Interface edits to a 92-residue minibinder against a GIY-YIG domain protein and their predicted effects

The target was a GIY-YIG domain-containing protein from Alphaproteobacteria, possibly one domain of a longer chain. All structures and all effects on binding described here were computed, and none was measured. Each step changed several residues of the running best at once, and the edits were carried forward only when the prediction improved.

Target sequence: MKREDRKAAVAAYKKREIATGIYAVRCIPTGAVWVGQAPDLSTIQTRLWFTLRLGNNTHRSLQDAWLAHGAEAFTFEIVERLEEEDIEYVRERLLQDRLLHWVKKLQATRI

Starting design: VLLPDEEAIEELLDAIFEAFETGEYSDNYADVLAQVSLEQIFDAFDVAKPLAQKEAAENGGDDPEAIARIFARLERIMERFYRAWRRRHYYR

Backbone model:
């Protein structure tokens, strides 16, 4: 693999179009809900399921529920897609405000 | 101190493709893993997959079964990187 190809791929990846927002994970048998934010909603479920499958997710309440009920007990939902915002400080503030809103609304655990 | 995103992903790609090409998992990547976030690891694997697929196509080995084997090998590398990364950042 040529080094120039790797550098070009990294540059293109950083410029990719992404959808930012808030997601919810539910454990159907218990009704428990977890809410998180993602800078890229298109990848977050796969990444979250990866760490849960390996048993090493850092959010202990979610990991414990996953071990107790298994992967098939869980659903993933995007609850809000944020409009595109180029100013990082504004985007981060908006994400946090919307995260807290959904945590309260869904009576969820924040992740 | 964590590396900036572009540098972190570049260092991770070097380690990923060394592991992919040689089959060796040396302690040398531990220094890189100490300086990156989990998101940067995932980003690096998102970059690595299409690059490995492109290289396979250039060598005539891009049928669906060959691509599946490439992705399975990258997934095993990702699992090892994740476990090593977690040990460095959450177990002392």

The starting design was a helical minibinder that met the target through its helices 1, 3 and 4. Helix 1 lay along the target's first helix, where binder Asp14 formed salt bridges with target Arg3 and Arg6 and binder Ile9 and Glu10 covered target Val10. Helix 3 sat centrally. Its Glu39, Asp43 and Asp46 paired with target Arg47, the two aspartates also hydrogen-bonded to target Tyr13, and its Phe42, Val47 and Leu51 supplied apolar contact. Helix 4 covered target Phe50 and Leu54 with Met78, Glu79 and Tyr82, and reached target Asn56 through Tyr82 and Arg86.

The first step combined K54Q, E79Q, Y82R and R86K. Lys54, on helix 3, had no steady target contact. On helix 4, Glu79 lay against target Phe50 and Leu54, Tyr82 covered Phe50, Thr51, Leu54 and Asn56, and both Tyr82 and Arg86 hydrogen-bonded to the backbone of Asn56. Scored together, the four edits gave a predicted loss, and a large one, so the running best stood. The model could not place the variant reliably, so no new contacts can be read. Replacing an aromatic ring with a charged chain over Phe50 probably contributed.

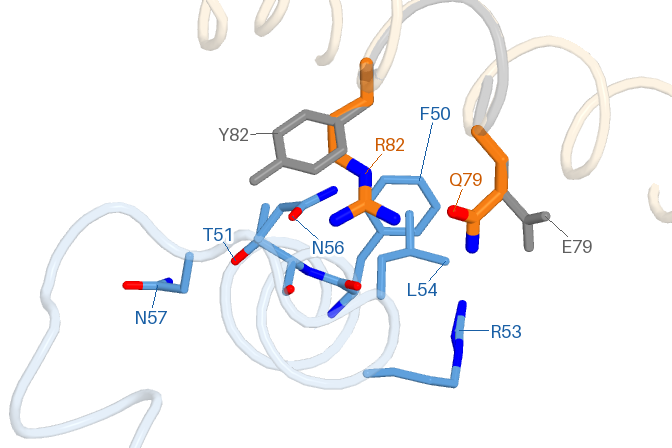
Close-up of Y82R and E79Q laid onto the earlier design's pose, with old side chains in gray, new ones in orange and target residues, including Phe50, Leu54 and Asn56, in blue. These views use one predicted model apiece and draw its polar contacts as dashes; the text goes by what most predictions agree on, which may be fewer bonds.

The next step made E10I on helix 1 with M78V and Y82T on helix 4. Glu10 had rested on target Lys7 and Val10, Met78 on Phe50, and Tyr82 on the Phe50 to Asn56 surface. After these edits, the binder was predicted to show parity in affinity with the running best, which was kept. Ile10 and Val78 held the contacts of the residues they replaced, while Thr82 made only marginal ones. Binder Glu6 newly touched target Lys14, and Glu11 formed a salt bridge with Arg3. These gains may have offset the smaller side chain at position 82.

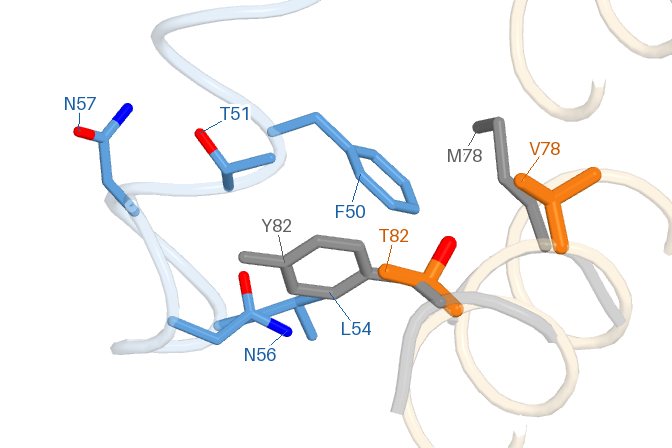
Close-up of Y82T and M78V, with target residues including Phe50, Thr51, Leu54 and Asn56.

F17Y, E39D, V47L and Y82F followed. Phe17 had packed against target Arg6, Glu39 had bridged to Arg47, Val47 had filled in against Ala9 and Tyr13, and Tyr82 had its usual place on helix 4. Bearing these substitutions, the binder was predicted to bind the target far less strongly, and none was carried forward. Tyr17 shifted to target Met1, Asp39 hardly reached Arg47, and Phe82 kept Phe50 and Thr51 but not Leu54 or Asn56. Leu47 retained its contacts, yet neighboring Asp46 no longer met Tyr13. The shorter acid at 39 may have weakened the pairing with Arg47, though the step does not isolate it.

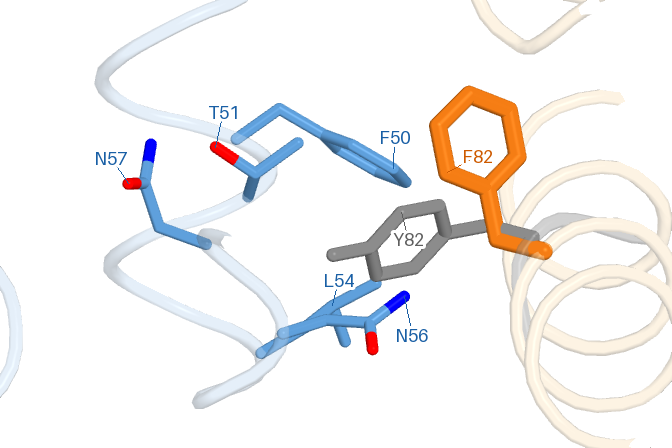
Close-up of Y82F, with target residues including Phe50, Thr51, Leu54 and Asn56.

The fourth step joined F42I, D43V and K54H on helix 3 with E75Q on helix 4. Phe42 had lain across target Arg47, Phe50 and Thr51. Asp43 had hydrogen-bonded to Tyr13 and bridged to Arg47, Glu75 had bridged to Arg53, and Lys54 had no steady contact. Predicted affinity for the target worsened by a wide margin, leaving the running best unchanged. No trustworthy pose emerged. The edits removed two negative charges that had faced target arginines, which is a plausible cause.

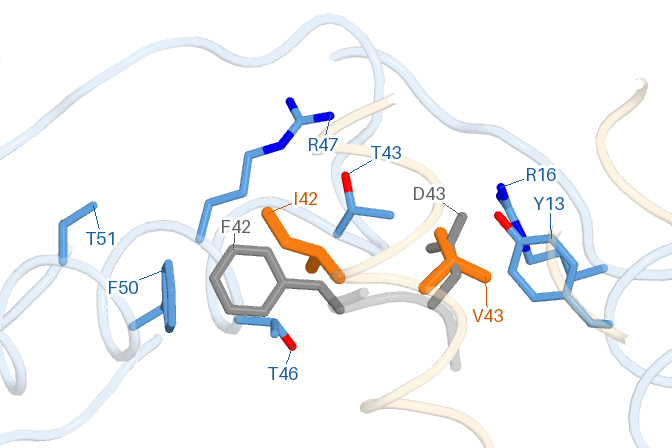
Close-up of F42I and D43V, with target residues including Tyr13, Arg47, Phe50 and Thr51.

E10Y, D43V, K54N and Y82N were then combined. In the running best, Glu10 touched target Lys7 and Val10, Asp43 engaged Tyr13 and Arg47, Lys54 was free of steady contact, and Tyr82 covered Phe50 and its neighbors. Scoring again returned a predicted loss, again large, and the edits were dropped. The binding mode was too uncertain to describe. Valine at 43 cannot pair with Arg47, and asparagine at 82 offers no ring to Phe50, so either change could have contributed.

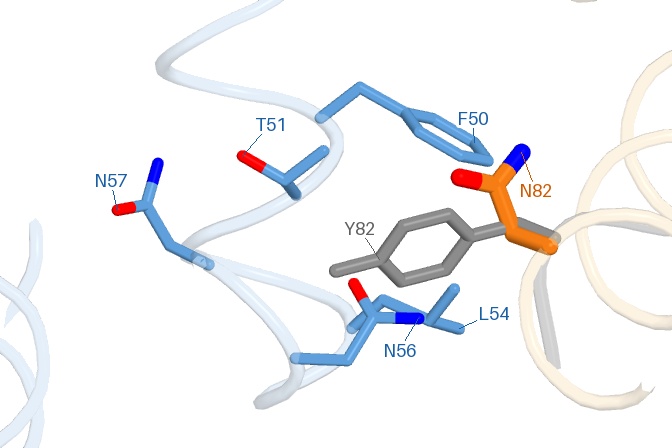
Close-up of Y82N, with target residues including Phe50, Thr51, Leu54 and Asn56.

Another step placed aromatic residues on helix 3 through F42Y, D43Y and E55F, and added R86E on helix 4. Phe42 and Asp43 held the contacts already described, Glu55 rested on target Met1, and Arg86 hydrogen-bonded to the backbone of Asn56. After the four edits, the binder was predicted to show a large loss in affinity relative to the running best, which was retained. The model settled on no dependable arrangement. The likeliest reason is the exchange of the Asp43 charge for a bulky ring beside Arg47, but the other edits remain possible causes.

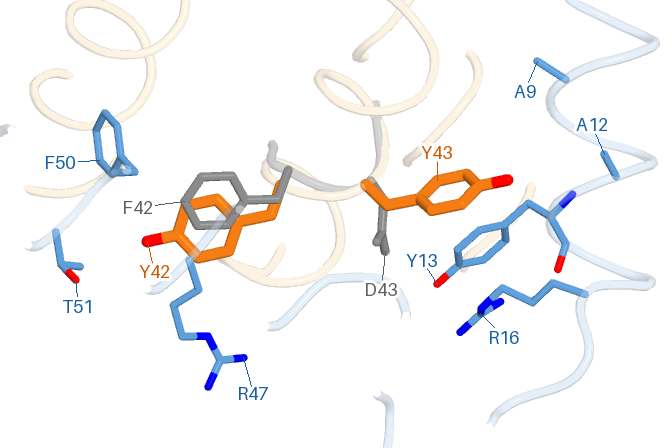
Close-up of D43Y and F42Y, with target residues including Ala9, Tyr13, Arg47 and Phe50.

E10R, F17T, L51E and E75W came next. Glu10 had been against target Lys7 and Val10, Phe17 against Arg6, and Leu51 against Met1, Arg6 and Ala9, while Glu75 had bridged to Arg53. Bearing this set, the binder was predicted to bind much less strongly, and the running best was not replaced. Its new contacts could not be resolved. Arg10 would bring positive charge toward Lys7, and Glu51 would put a charge near apolar Met1 and Ala9, so both are reasonable suspects.

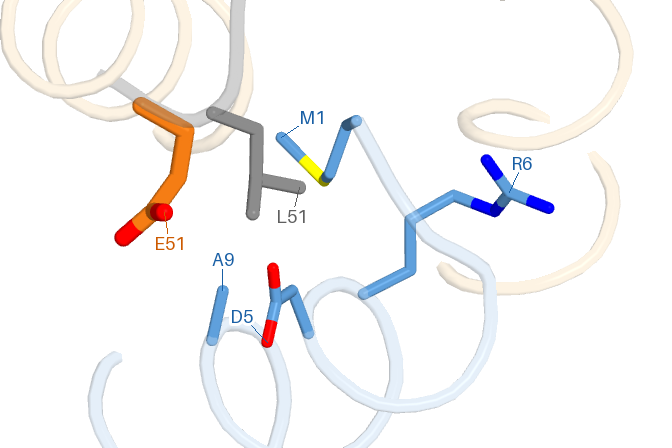
Close-up of L51E, with target residues Met1, Asp5, Arg6 and Ala9.

The following step carried E6Q, E39K, Y82G and R86K. Glu6, on helix 1, had only grazed target Val10 and Lys14, Glu39 had bridged to Arg47, and Tyr82 and Arg86 had held the Asn56 region. Predicted affinity worsened greatly, and nothing was kept. Gln6 did gain a hydrogen bond to Lys14, and Lys86 moved to Leu54, hydrogen-bonding to its backbone. Lys39 and Gly82, however, made only marginal contacts. The like charges of Lys39 and target Arg47, together with the lost ring at 82, probably outweighed the gains.

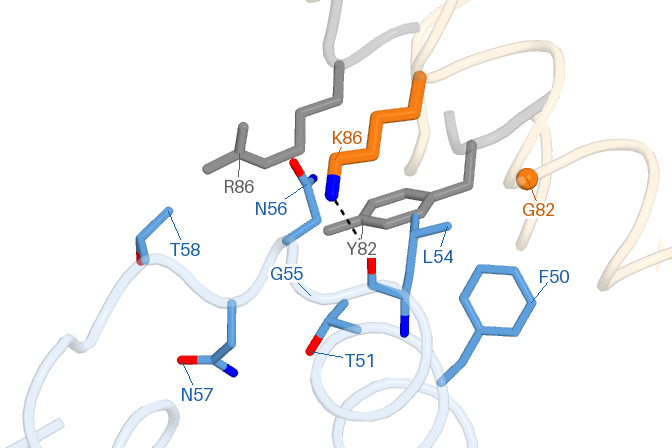
Close-up of Y82G and R86K, with target residues including Phe50, Leu54, Asn56 and Thr58.

L13V and I16L on helix 1 were then paired with E79Q on helix 4. Leu13 had made slight contact with target Arg6 and Val10, Ile16 had no steady contact, and Glu79 lay on Phe50 and Leu54. Scored as a set, the edits gave a predicted gain, and all three entered the running best. Val13 now packed against Arg6, and Gln79 kept the contacts of Glu79. Elsewhere, binder Ile9 reached Lys14, Glu21 bridged to Arg6 and Phe45 met Thr46, although Tyr82 gave up Thr51 and Asn56. The closer engagement of helix 1 may explain the gain, but no single edit can be credited.

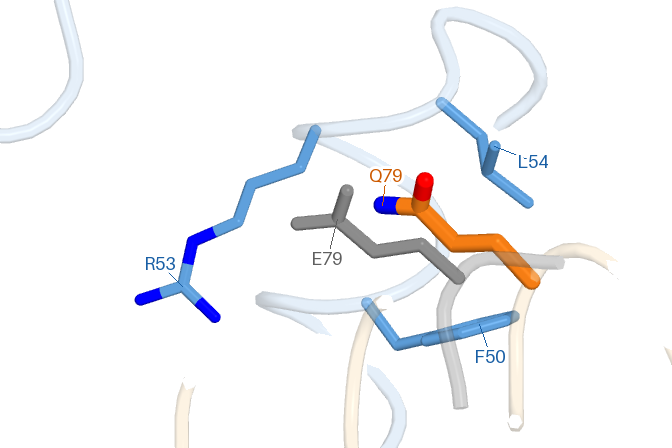
Close-up of E79Q, with target residues Phe50, Arg53 and Leu54.

From this new running best, D14N and E18D on helix 1 were tried with E39D on helix 3. Asp14 bridged to target Arg3 and Arg6, Glu18 had no steady contact, and Glu39 bridged to Arg47. After the edits, the binder was predicted to show about the same affinity as the running best, which was not updated. Asn14 kept a hydrogen bond to Arg6, while Asp39 scarcely touched Arg47. Tyr82 recovered Asn56, but Asp46 left Thr43 and Glu75 no longer packed on Arg53. The mixed contacts fit a result with no clear change.

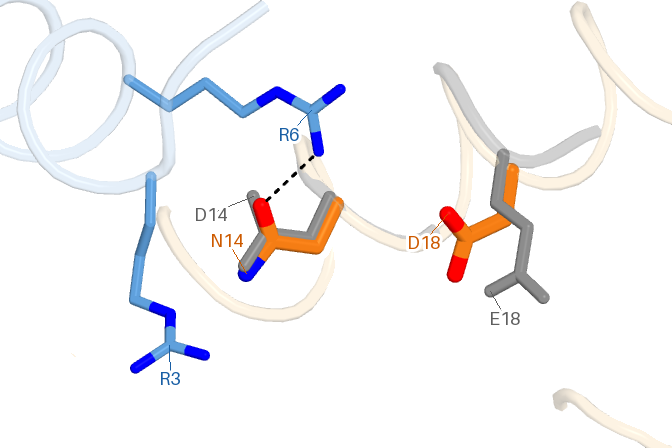
Close-up of D14N and E18D, with target residues Arg3 and Arg6.

A8L, M78Q and Q79E made up the next step, the last of these restoring the original glutamate. Ala8 had no steady contact, Met78 sat on target Phe50, and Gln79 sat on Phe50 and Leu54. With these substitutions the binder was predicted to bind less strongly, and the running best stayed in place. Gln78 and Glu79 preserved the local contacts, and Leu8 made none. The visible losses were on helix 1, where Asp5 and Ile9 released Lys14 and Glu21 released Arg6. Fewer charge pairs there may account for the drop, but the responsible edit is unclear.

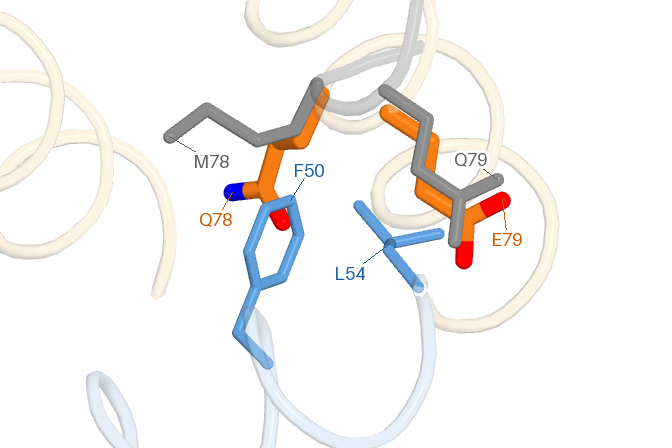
Close-up of Q79E and M78Q, with target residues Phe50 and Leu54.

D14N and E18D then returned, this time with K49R and N59R on helix 3. Asp14 bridged to target Arg3 and Arg6, Lys49 just reached Thr46, and neither Glu18 nor Asn59 had steady contact. Predicted affinity improved, and all four edits joined the running best. Asn14 hydrogen-bonded to Arg6, and Arg49 packed on Thr46 despite its like charge near Arg53. Arg59 still touched nothing steadily. Phe45 moved onto Phe50, and Tyr82 and Arg86 packed on Asn56. The larger Arg49 may have helped, but its effect was not separated from that of N59R.

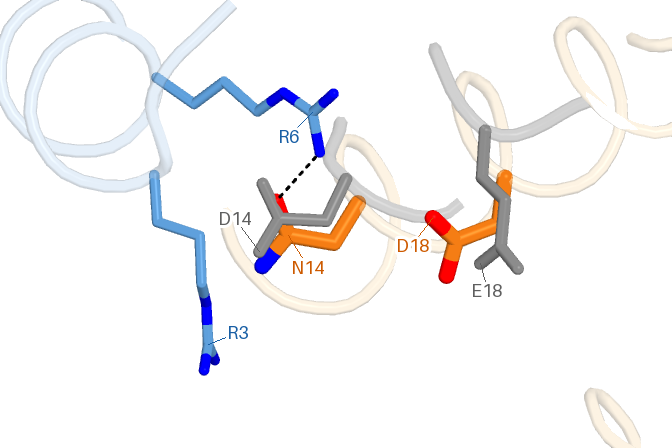
Close-up of D14N and E18D, with target residues Arg3 and Arg6.

E39R, Q79M and R83V were tested on the updated design. Glu39 bridged to target Arg47, Gln79 covered Phe50 and Leu54, and Arg83, also on helix 4, packed on Leu54. Scoring gave a large predicted loss, and the three edits were discarded. The pose was not reliable enough to show replacement contacts. Arginine at 39 would face Arg47 with like charge, a likely source of repulsion.

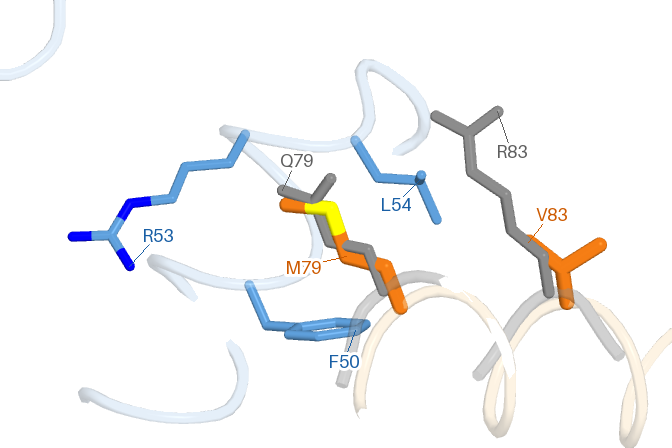
Close-up of Q79M and R83V, with target residues Phe50, Arg53 and Leu54.

The step after that comprised E39M, F42I, V47L and R59E, all on helix 3. Glu39 bridged to target Arg47, Phe42 covered Arg47 and Phe50, Val47 touched Ala9, Val10 and Tyr13, and Arg59 had no steady contact. After these changes, the binder was predicted to show a severe loss in affinity relative to the running best, which was preserved. Again, no firm pose was available. Methionine at 39 cannot form the salt bridge to Arg47, which may be part of the cause.

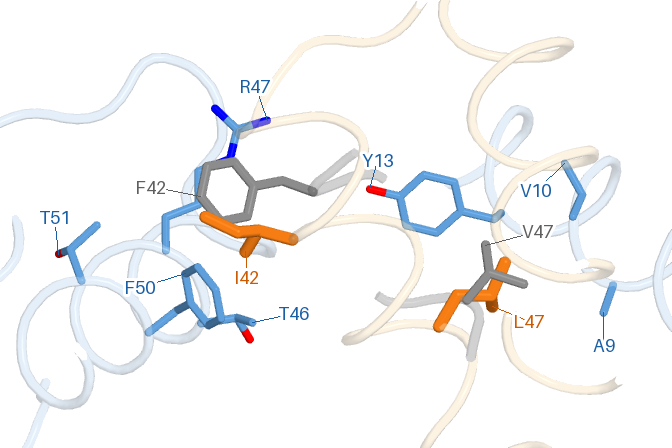
Close-up of F42I and V47L, with target residues including Ala9, Tyr13, Arg47 and Phe50.

E10D was next combined with L51W and E55Y. Glu10 lay on target Lys7, Leu51 on Met1, Arg6 and Ala9, and Glu55 only lightly on Met1. Bearing these edits, the binder was predicted to bind far less strongly, and the design was not advanced. Trp51 kept Met1 but lost Arg6 and Ala9, Asp10 left Lys7, and Tyr55 had no steady contact. Asp5, Glu6 and Ile9 also lost Lys14, although Asn14 gained hydrogen bonds to Arg3 and, through its own backbone, to Arg6. Tryptophan may be too large for the space leucine occupied.

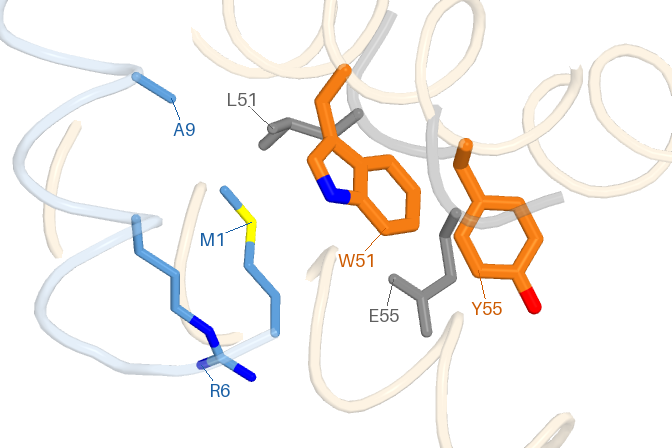
Close-up of L51W and E55Y, with target residues Met1, Arg6 and Ala9.

N14H, F17L and F45V followed. Asn14 hydrogen-bonded to target Arg6, Phe17 packed on Met1 and Arg6, and Phe45, on helix 3, packed on Phe50. Predicted affinity worsened, though not drastically, and the edits were not adopted. His14 engaged both Arg3 and Arg6, but Leu17 lost Met1 and Val45 had no steady contact. Glu6 and Ile9 also left Lys14. The two smaller apolar side chains probably covered less of the target than the phenylalanines had.

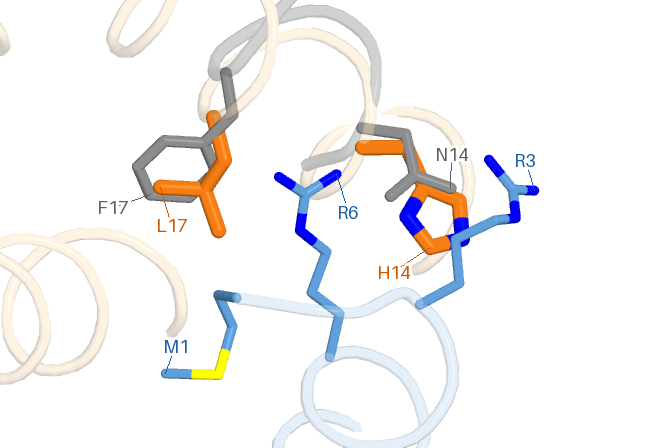
Close-up of N14H and F17L, with target residues Met1, Arg3 and Arg6.

A further step brought together E6Y, E39K, F45V and Y82F. Glu6 packed on target Val10 and Lys14, Glu39 bridged to Arg47, Phe45 sat on Phe50, and Tyr82 covered Phe50, Leu54 and Asn56. The set scored as a large predicted loss, and the running best held. Phe82 kept all of the Tyr82 contacts. Tyr6 exchanged Lys14 for Ala11, Val45 made only slight contact with Thr46, and Lys39 had no steady contact, as might be expected of a positive charge opposite Arg47.

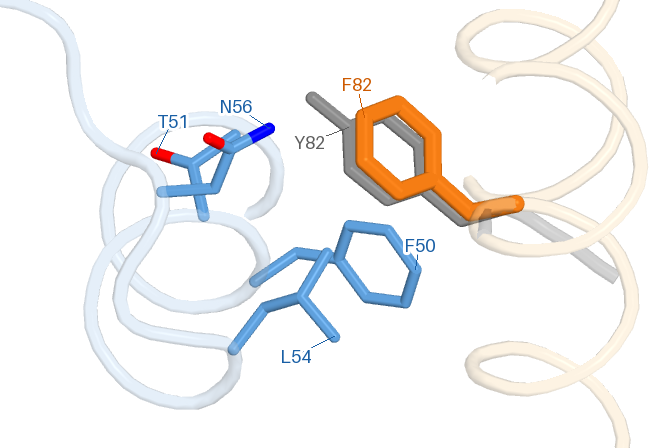
Close-up of Y82F, with target residues Phe50, Thr51, Leu54 and Asn56.

E10K and V13I on helix 1 were then joined by R49G on helix 3. Glu10 rested on target Lys7, Val13 on Arg6, and Arg49 on Thr46. After the edits, the binder was predicted to show a large loss in affinity, so the running best was unchanged. Ile13 actually gained Ala9 and Val10, but Lys10 left Lys7 for Val10, and Gly49 touched nothing steadily. Asp5 and Ile9 lost Lys14, and Leu51 lost Arg6. Like charge between Lys10 and Lys7 may have disturbed helix 1.

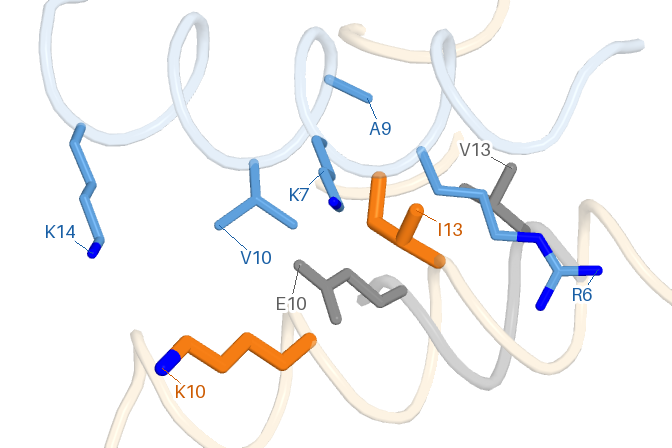
Close-up of V13I and E10K, with target residues including Arg6, Lys7, Val10 and Lys14.

The last step combined V13D, V47K, E75T and Y82Q. Val13 packed on target Arg6, Val47 on Ala9, Val10 and Tyr13, and Tyr82 on Phe50, Leu54 and Asn56, while Glu75 packed on Phe50 and bridged to Arg53. With all four changed, the binder was predicted to bind far less strongly, and the edits were rejected. No contacts could be assigned with confidence. Lysine at 47 would place a charge against a largely apolar patch, a probable contributor.

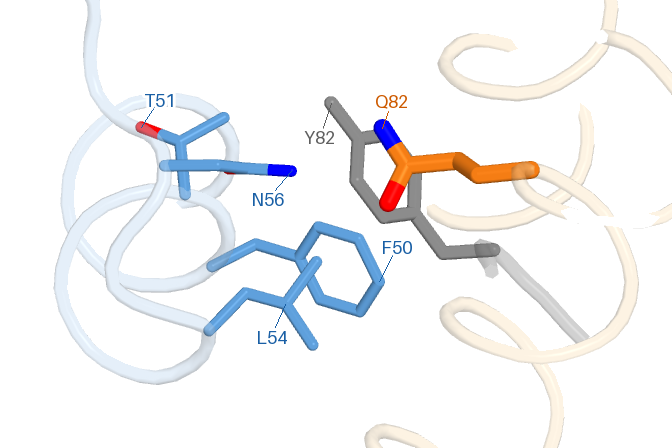
Close-up of Y82Q, with target residues Phe50, Thr51, Leu54 and Asn56.

The overall best was therefore the design carrying L13V, D14N, I16L, E18D, K49R, N59R and E79Q, which was predicted to bind better than the starting design.

Final design: VLLPDEEAIEELVNALFDAFETGEYSDNYADVLAQVSLEQIFDAFDVARPLAQKEAAERGGDDPEAIARIFARLERIMQRFYRAWRRRHYYR

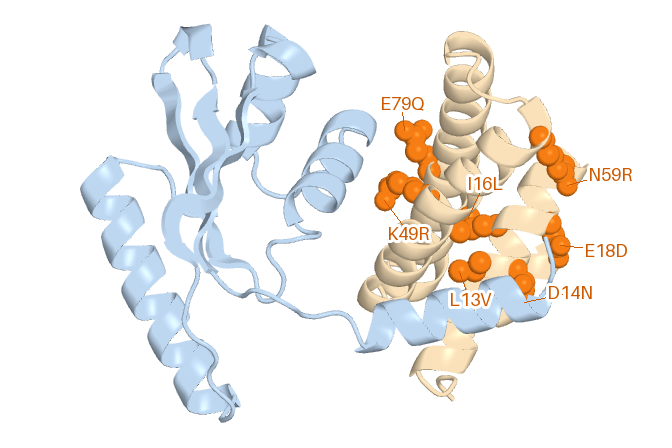
The whole final complex, with the target in pale blue, the binder in pale orange and the side chains that differ from the start as orange spheres.

Taken together, the predictions favor a binder that answers this basic target surface with acidic side chains placed around an apolar core. On helix 3, Glu39, Asp43 and Asp46 face target Arg47, and the two aspartates also meet Tyr13. Every step that put lysine, arginine or methionine at 39, or valine or tyrosine at 43, was predicted to be much worse, always alongside other edits. Aspartate at 39 fared poorly once and was neutral once, so glutamate is the safer choice. Asp46 was never varied. Glu75 plays a similar part opposite Arg53, and all its replacements fell in strongly losing sets.

The apolar positions favor side chains of a fitting size: phenylalanine at 17, 42 and 45, valine at 47 and leucine at 51. Position 13 favors valine, since isoleucine made more contacts yet appeared in a losing set. Over target Phe50 and Leu54, Met78 and Gln79 serve well. Tyrosine is the best-supported choice at 82, although threonine was tolerated in one combination and phenylalanine could keep the same contacts within a losing set. Arg83 and Arg86 complete this edge, and no replacement at either appeared in an improved design.

On helix 1, Asp5 and Glu6 suit target Lys14, while position 14 accepts asparagine, which can still hydrogen-bond to Arg6. Glu10 is best left alone or made apolar, as isoleucine was neutral whereas lysine and arginine appeared only in strongly losing sets. The main things to avoid are positive charge opposite Arg47 or Lys7, charge within the apolar patch around Ala9, and small or polar replacements for the core phenylalanines. Positive charge is not excluded everywhere, because Arg49 sits near Arg53 in the best design. Since the edits were tested in groups, these preferences remain predictions about combinations, not proven effects of single residues.